# Fitting a nanobody to the endoribonuclease MazF3

This site on the endoribonuclease MazF3 mixes two kinds of chemistry. Valines, prolines and alanines offer small nonpolar surfaces, while acidic side chains among them are costly to pull out of water without a polar partner. A binder, here a nanobody, has to accommodate both.

Target sequence: MRPIHIAQLDKARPVLILTREVVRPHLTNVTVAPITTTVRGLATEVPVDAVNGLNQPSVVSCDNTQTIPVCDLGRQIGYLLASQEPALAEAIGNAFDLDWVVA

Starting nanobody: QLQLVESGGGLVQPGGSLRLSCEASGFTISGSVMYWYRQAPGKQRELVAFIWTSGNAYYADSVKGRFTISRDNAKNTVYLQMNSLRPEDTAIYYCVTHAGSGSRYGQYWGKGTPVTVSS

Modelled complex:
């Protein structure tokens, strides 16, 4: 399950870790997607809420991914569940205009 | 096998109401965000509403205040209560979720339930 942390961006915000967990211990930077309560209904958004550690209904914004120093990660507050990974895969694909799996 | 089956569509007069149902099988909806989309003839699909696992909901501006999405996890069913229906609500309505199996991910769509709002 992907961790959700507080991170210092423009201000303290929840973020979803996008960088693969197997390589994170070896890196000084990490790529994240911010989490916001401002829902726009976009195909690049992934709904998250209390089951993920958020105290309000929120979305992961895959249009606003950032790479930040690991020292800017704060405490972990939750996880994206394994059942939510398909939604993340689609949102990332839409954010970067990727083709879905071809036959 | 994951399936979504919509029901409750039909012909209704402007100002009328319908309640759509979406029964899921092959997975439990309690851990899933559930969506309603619609597609009118000659138009692209549009998001109508979705419901977080918490029961909180998001609505497109075109339906806000008229439509209500709800979930009944015990019946593995999602509902769309449509009130104050207008001719522009005429569309096929689809229940949608996201799921993965093995190395594949995708959106899963029901086959849709038609709604016609006409005098």
């Amino acid at each position: 399950m992907r961790p959700i942390h507080i991170a210092q961006l423009d201000k303290a915000r929840p973020v979803l870790i996008l960088t693969r967990e197997v390589v994170r211990p070896h890196l000084t930077n990490v790529t994240v997607a911010p989490i916001t309560t401002t829902v726009r209904g976009l195909a690049t958004e992934v709904p998250v809420d209390a089951v993920n550690g958020l105290n309000q209904p929120s979305v992961v914004s895959c249009d606003n991914t950032q790479t930040i120093p690991v020292c800017d990660l704060g405490r972990q507050i939750g996880y994206l569940l394994a059942s939510q990974e398909p939604a993340l895969a689609e949102a990332i694909g839409n954010a970067f205009d990727l083709d879905w799996v071809v036959a | 096998q994951l399936q979504l089956v919509e029901s409750g569509g039909g012909l209704v007069q402007p100002g009328g109401s319908l309640r759509l149902s979406c029964e899921a099988s092959g997975f439990t909806i309690s851990g899933s965000v559930m969506y309603w989309y619609r597609q009118a003839p000659g138009k692209q699909r549009e998001l109508v509403a979705f419901i977080w696992t918490s029961g909180n909901a998001y609505y497109a501006d075109s339906v806000k205040g008229r439509f209500t999405i709800s979930r009944d996890n015990a019946k593995n069913t999602v509902y769309l209560q449509m009130n104050s229906l207008r001719p522009e609500d005429t569309a096929i309505y689809y229940c949608v979720t996201h799921a993965g199996s093995g190395s594949r991910y995708g959106q899963y769509w029901g086959k849709g339930t038609p709604v016609t709002v006409s005098s």

Numbering runs sequentially along each chain, with no antibody scheme. At the start, the binder's CDR2 loop lies against target strands and loops around P47, D49 and P57, while CDR3 meets the target helix carrying P86 and E90. None of these nanobodies has been made or assayed, so all structures and outcomes are computed. Each design is compared with the baseline, the best one so far.

## V33I and Y105I

What does isoleucine do at these CDR1 and CDR3 positions?

Result: A large predicted loss. In the baseline, V33 rests on target P47, and Y105 covers target E85, P86 and A89 while making a backbone hydrogen bond to target W100. The mutant has no reliable placement, so contacts cannot show which change matters.

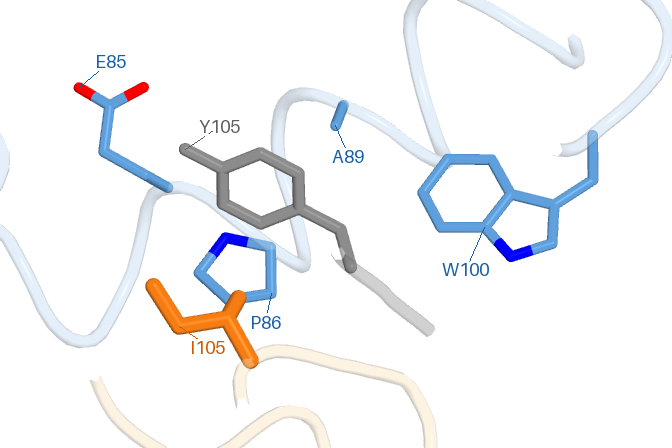
Y105I overlaid on the earlier pose near target E85, P86, A89 and W100, with the old side chain gray, the new one orange and target residues blue. In every panel, a dashed line is a polar contact in that particular model; only those that persist from model to model count as bonds in the text.

## T53V and S54T

How do valine and threonine fare side by side in CDR2?

Result: The design is far superior by the score and becomes the baseline. T53V gives up a side-chain hydrogen bond to target D49 and gains contact with target V51. T54 now lies against D49 and supplies a side-chain bond of its own, and both positions keep their backbone bonds to it. The pair probably adds nonpolar contact while keeping the acid satisfied.

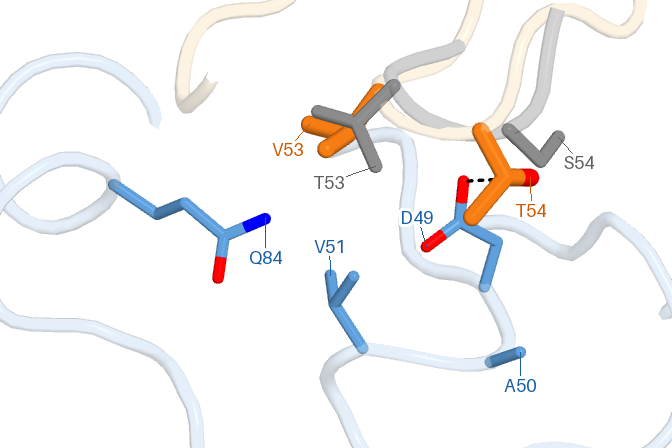
T53V and S54T beside target D49, A50, V51 and Q84.

## V53S and H98F

What if CDR2 takes a serine and CDR3 a phenylalanine?

Result: The pair is predicted to destabilize the complex greatly. S53 trades contact with target V51 for a hydrogen bond to target D49, and binder T54 loses both its bonds to that acid. F98 touches target P86, A87 and E90 as histidine does, so the visible disruption is in CDR2, though either mutation may contribute.

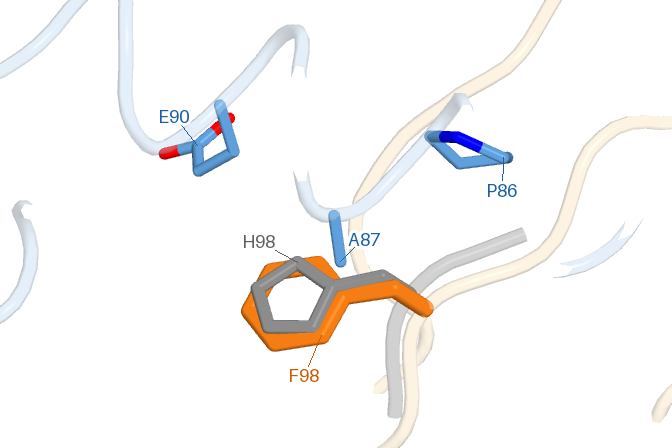
H98F against target P86, A87 and E90.

## V53S and R104K

Does the same serine behave differently alongside a conservative CDR3 swap?

Result: Again, a large predicted loss. Neither R104 nor K104 holds steady contact with the target. S53 once more bonds to target D49 and leaves V51, while binder H98 slips off target E90. Together, the two serine designs suggest that position 53 is better spent on nonpolar contact.

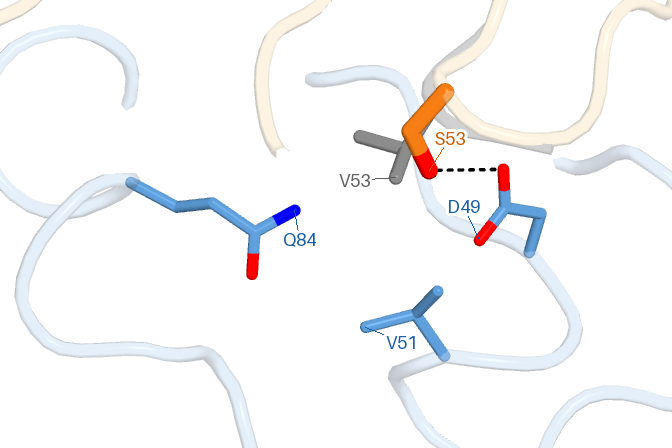
V53S near target D49, V51 and Q84.

## Y35H and S103D

What comes of a smaller ring in CDR1 and an acid in CDR3?

Result: The design is inferior by the score. Y35 only grazes target P47, and S103 only grazes target A103. Neither replacement keeps a steady contact. The added negative charge may be unwelcome on an acidic surface, but such faint contacts explain little.

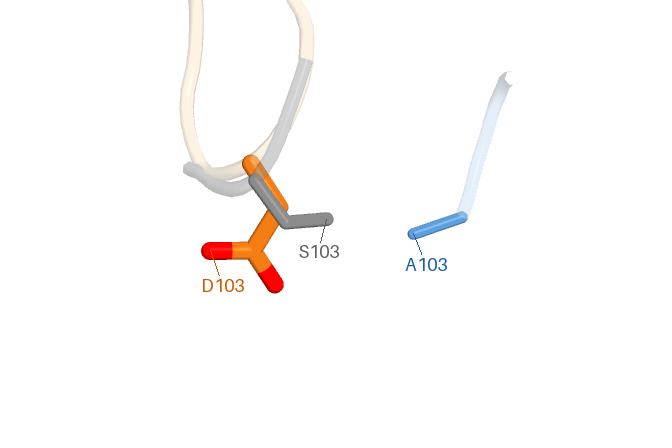
S103D beside target A103.

## W52H and Y58L

Can smaller residues stand in for two CDR2 aromatics?

Result: The predicted loss is large. In the baseline, W52 touches target V39, P47, V48, D49, P57 and S58, and hydrogen-bonds to the backbone of V48 and S58. Binder Y58 covers target V39 and G41 and bonds to the backbone of target R40. With both replaced, no dependable pose emerges, plausibly because so much fitted surface is gone.

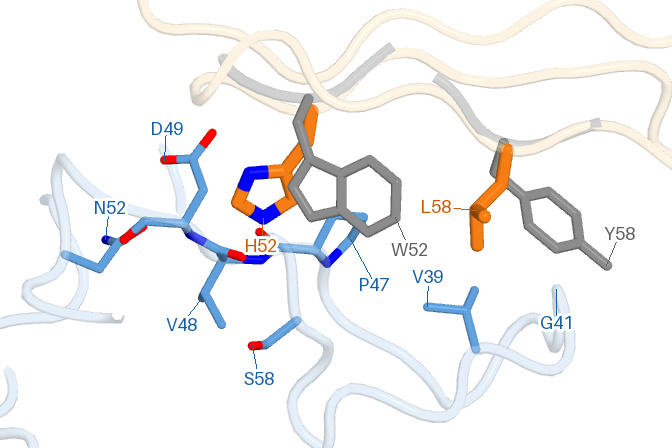
W52H and Y58L overlaid on the earlier pose, among target residues including V39, G41, P47 and S58.

## V33M and S103F

How does extra nonpolar bulk in CDR1 and CDR3 play out?

Result: This design is far inferior by the score. V33 sits on target P47 and S103 brushes target A103, but the mutant cannot be placed with confidence. Crowding is a possible cause, with no trustworthy new contacts to confirm it.

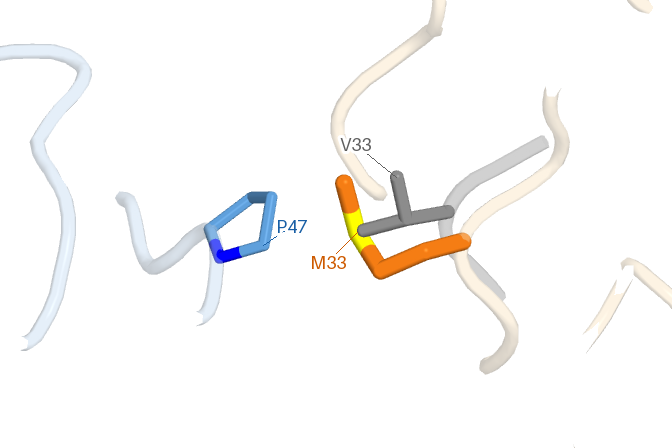
V33M next to target P47.

## F50Q and T54R

What happens with two long, polar side chains in CDR2?

Result: Strong destabilization is predicted, and the binding mode is uncertain. The mutations remove the F50 ring from target V39 and P47, and the T54 hydroxyl from target D49. Arginine could in principle pair with that acid, but may be too long for a spot that threonine fits.

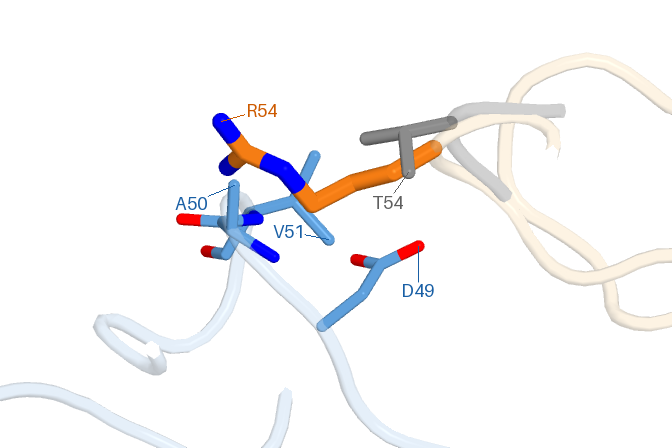
T54R overlaid on the earlier pose near target D49, A50 and V51.

## N56S and R104K

What about a shorter side chain in CDR2, paired with the CDR3 lysine?

Result: The score is essentially unchanged, and the baseline stays. S56 touches target P57 as asparagine does, and K104 picks up only a glancing contact with target A103. Since R104K appears harmless here, V53S is the likelier cause of their earlier joint loss.

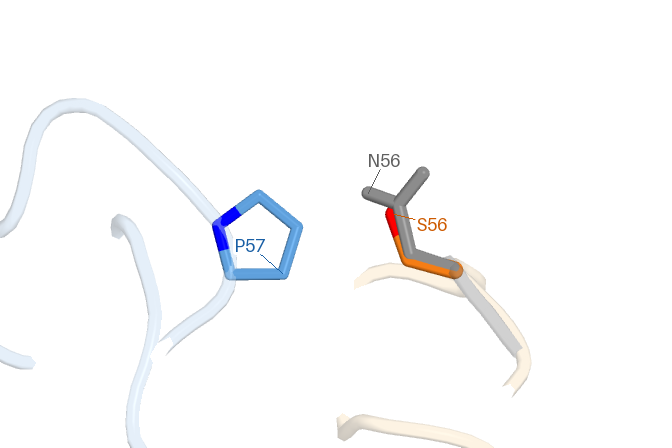
N56S beside target P57.

## N56I and S103I

How do isoleucines compare with these polar residues in CDR2 and CDR3?

Result: They bring a large predicted loss. I56 still meets target P57, and the light touch of binder position 103 moves from target A103 to V102. These small differences do not account for the outcome.

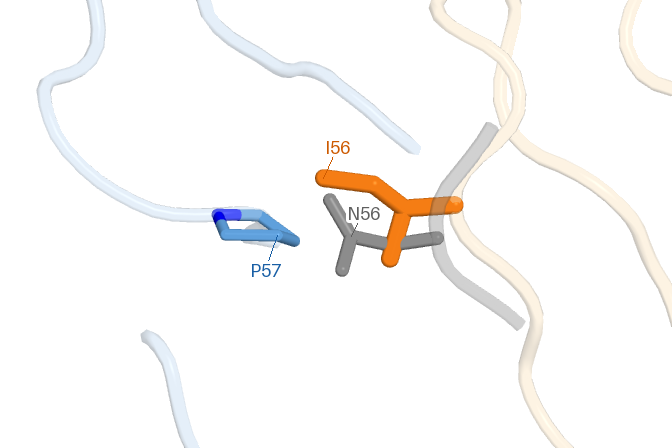
N56I beside target P57.

## W52L and R104W

What if CDR2 gives up its tryptophan and CDR3 receives one?

Result: The design is far inferior by the score, with no convincing pose. R104 has no steady target contact to lose, whereas W52 has many. Leucine is nonpolar but lacks the broad indole ring and its hydrogen-bond donor, which suggests that greasiness alone is not enough at 52.

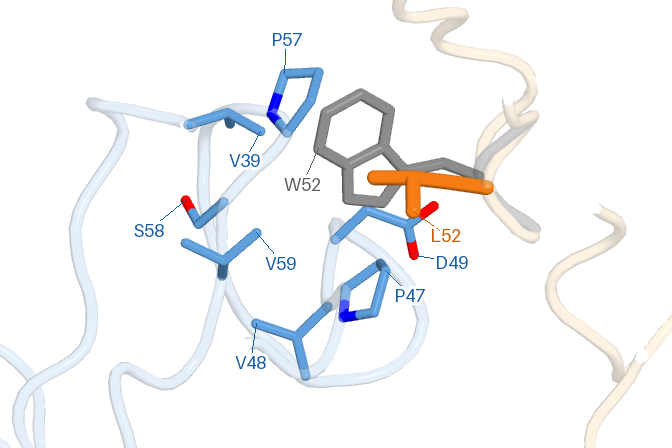
W52L overlaid on the earlier pose, with target V39, P47 to D49 and P57 to V59.

## W52N and S103D

Can an amide take the tryptophan's place, with aspartate in CDR3?

Result: Another large predicted loss, and the model leaves the binder's position unresolved. Asparagine can donate hydrogen bonds, but is probably too short to reach the backbone of target V48 and S58 as W52 does. S103D, which alters a faint contact with target A103, may add to the cost.

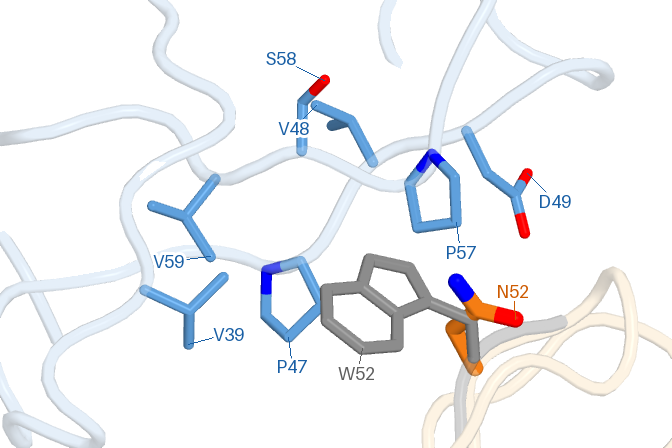
W52N overlaid on the earlier pose, among target residues including P47, V48, P57 and S58.

## W52I and A99W

What follows from a branched residue in CDR2 and a bulky ring in CDR3?

Result: The complex is predicted to be much less stable, and no clear arrangement is found. Isoleucine cannot reproduce the W52 side chain's hydrogen bonding. A99 only skims target P86, and whether tryptophan has room there remains unknown.

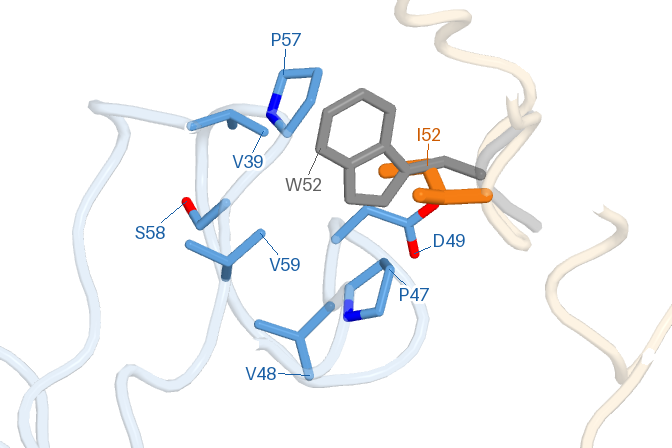
W52I overlaid on the earlier pose, near target residues including V39, P47, D49 and P57.

## A99E and Y105F

How does CDR3 respond to gaining an acid and shedding a hydroxyl?

Result: The predicted loss is large, and the binder shifts on the target. E99 lacks alanine's light touch on target P86. Where Y105 lies against target E85 and P86, F105 merely brushes P86 and E90. Repulsion between the new glutamate and the target's glutamates is a plausible contributor.

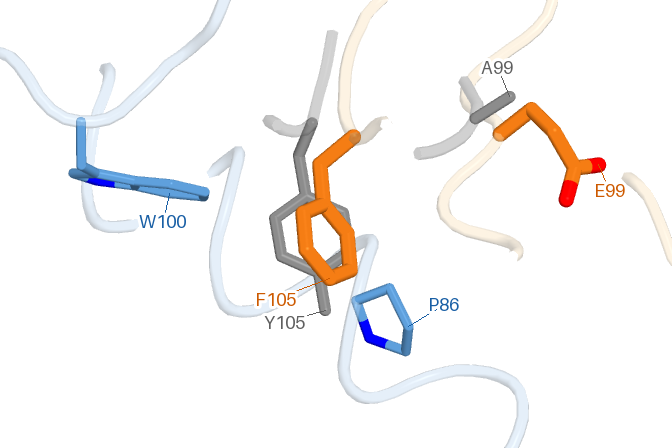
A99E and Y105F near target P86 and W100, with the old binder overlaid on the new pose.

## Y105N and Q107K

What if CDR3 drops a ring and takes on a positive charge?

Result: A predicted gain, and both mutations enter the baseline. N105 gives up tyrosine's contacts with target E85 and P86. K107 keeps glutamine's contact with target E90 and adds a salt bridge, while binder H98 gains a hydrogen bond to the same acid. Better pairing with E90 seems to outweigh the lost packing, though neither mutation is tried alone.

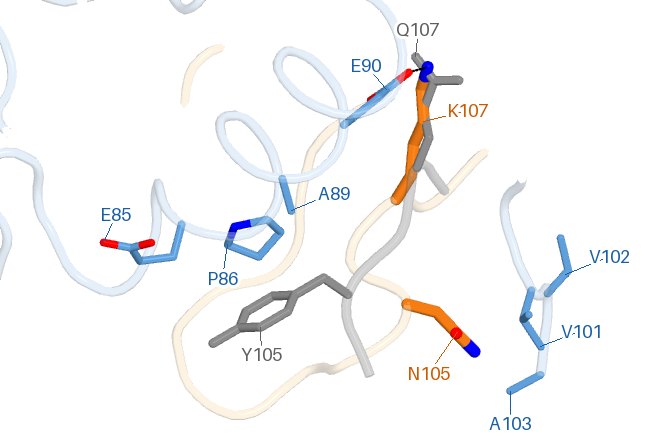
Y105N and Q107K with target E85, P86, A89, E90 and V101 to A103.

## N56S and H98Y

How does the serine at 56 combine with a tyrosine in CDR3?

Result: The pair is predicted to stabilize the complex and is carried forward. S56 preserves the contact with target P57. Like histidine, Y98 touches target P86 and A87 and hydrogen-bonds to E90, but it also rests against that glutamate. The earlier neutral design containing N56S hints that tyrosine, offering both a larger ring and a polar tip, contributes more.

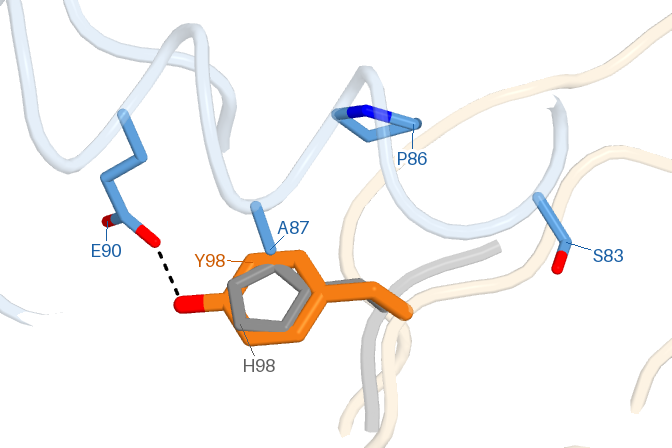
H98Y against target S83, P86, A87 and E90.

## W52T and S56F

Can the aromatic bulk in CDR2 move from position 52 to 56?

Result: The design is inferior by the score. T52 makes a hydrogen bond to target D49 in place of tryptophan's whole network. F56 keeps target P57 and reaches target V39, which binder F50 now also touches. This partial refilling may explain why the loss is milder than in other W52 designs, although the baseline differs too.

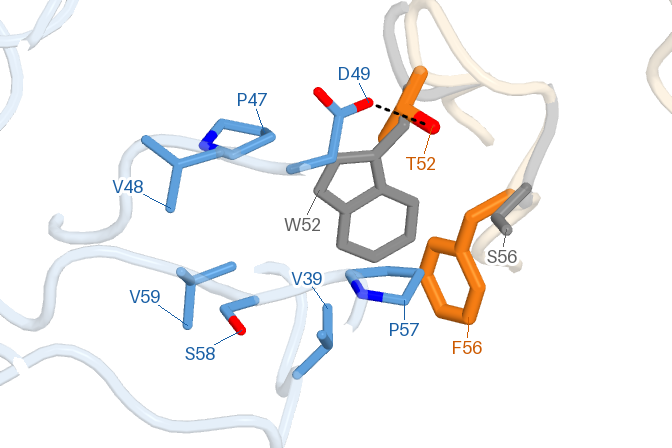
W52T and S56F with target V39, P47 to D49 and P57 to V59.

## V33Y and S56I

What do a tyrosine in CDR1 and an isoleucine in CDR2 bring?

Result: A large predicted loss. Y33 keeps valine's contact with target P47, touches target D49 and Q84, and hydrogen-bonds to both and to target N52. I56 stays on target P57. Meanwhile, binder W52 loses target V48, V53 loses target V51, and T54 loses its side-chain bond to D49. The tyrosine appears to win its contacts by displacing CDR2.

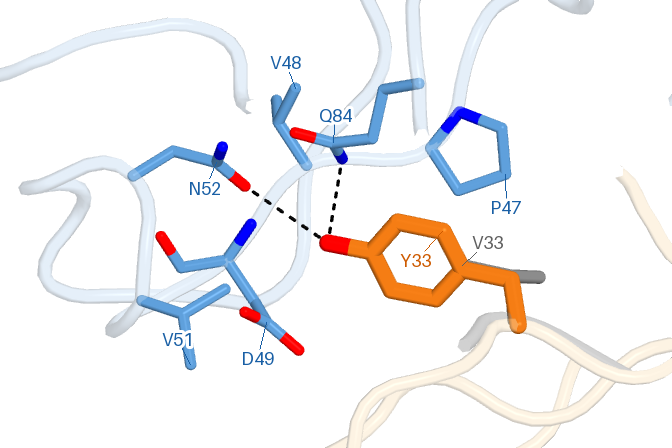
V33Y among target P47, V48, D49, V51, N52 and Q84.

## The combination of T53V, S54T, N56S, H98Y, Y105N and Q107K

The best design overall carries these six mutations. It is far superior to the starting nanobody by the score, and its interface is predicted with confidence.

Final sequence: QLQLVESGGGLVQPGGSLRLSCEASGFTISGSVMYWYRQAPGKQRELVAFIWVTGSAYYADSVKGRFTISRDNAKNTVYLQMNSLRPEDTAIYYCVTYAGSGSRNGKYWGKGTPVTVSS

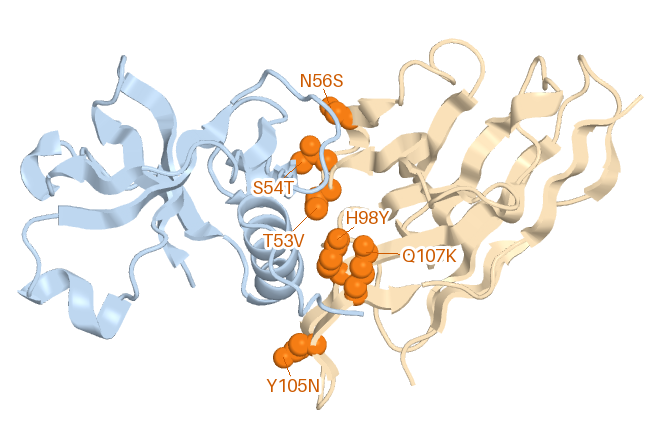
The whole final complex, with the target pale blue, the binder pale orange and the side chains that differ from the start as orange spheres.

## What MazF3 wants from a binder

The predictions favor a CDR2 built around W52, whose ring spans target V39, P47 and P57 and hydrogen-bonds to strand backbone, flanked by the binder's aromatic F50 and Y58. Next to it, they favor a compact nonpolar residue at 53 for target V51 and a threonine at 54 for target D49. Valine at 33 and a small polar residue at 56 suit the target's P47 and P57.

In CDR3, the favored side chains address target E90: a hydrogen-bonding aromatic at 98 and a positive charge at 107. With that lysine present, the ring at 105 is dispensable.

Because the mutations come in pairs, individual cautions are inferences. The predictions argue against replacing W52, putting serine at 53, enlarging V33, placing bulky nonpolar residues at 56, and adding acids at binder positions 99 or 103. They also disfavor new contacts, however numerous, that come at the expense of CDR2's fit around target D49.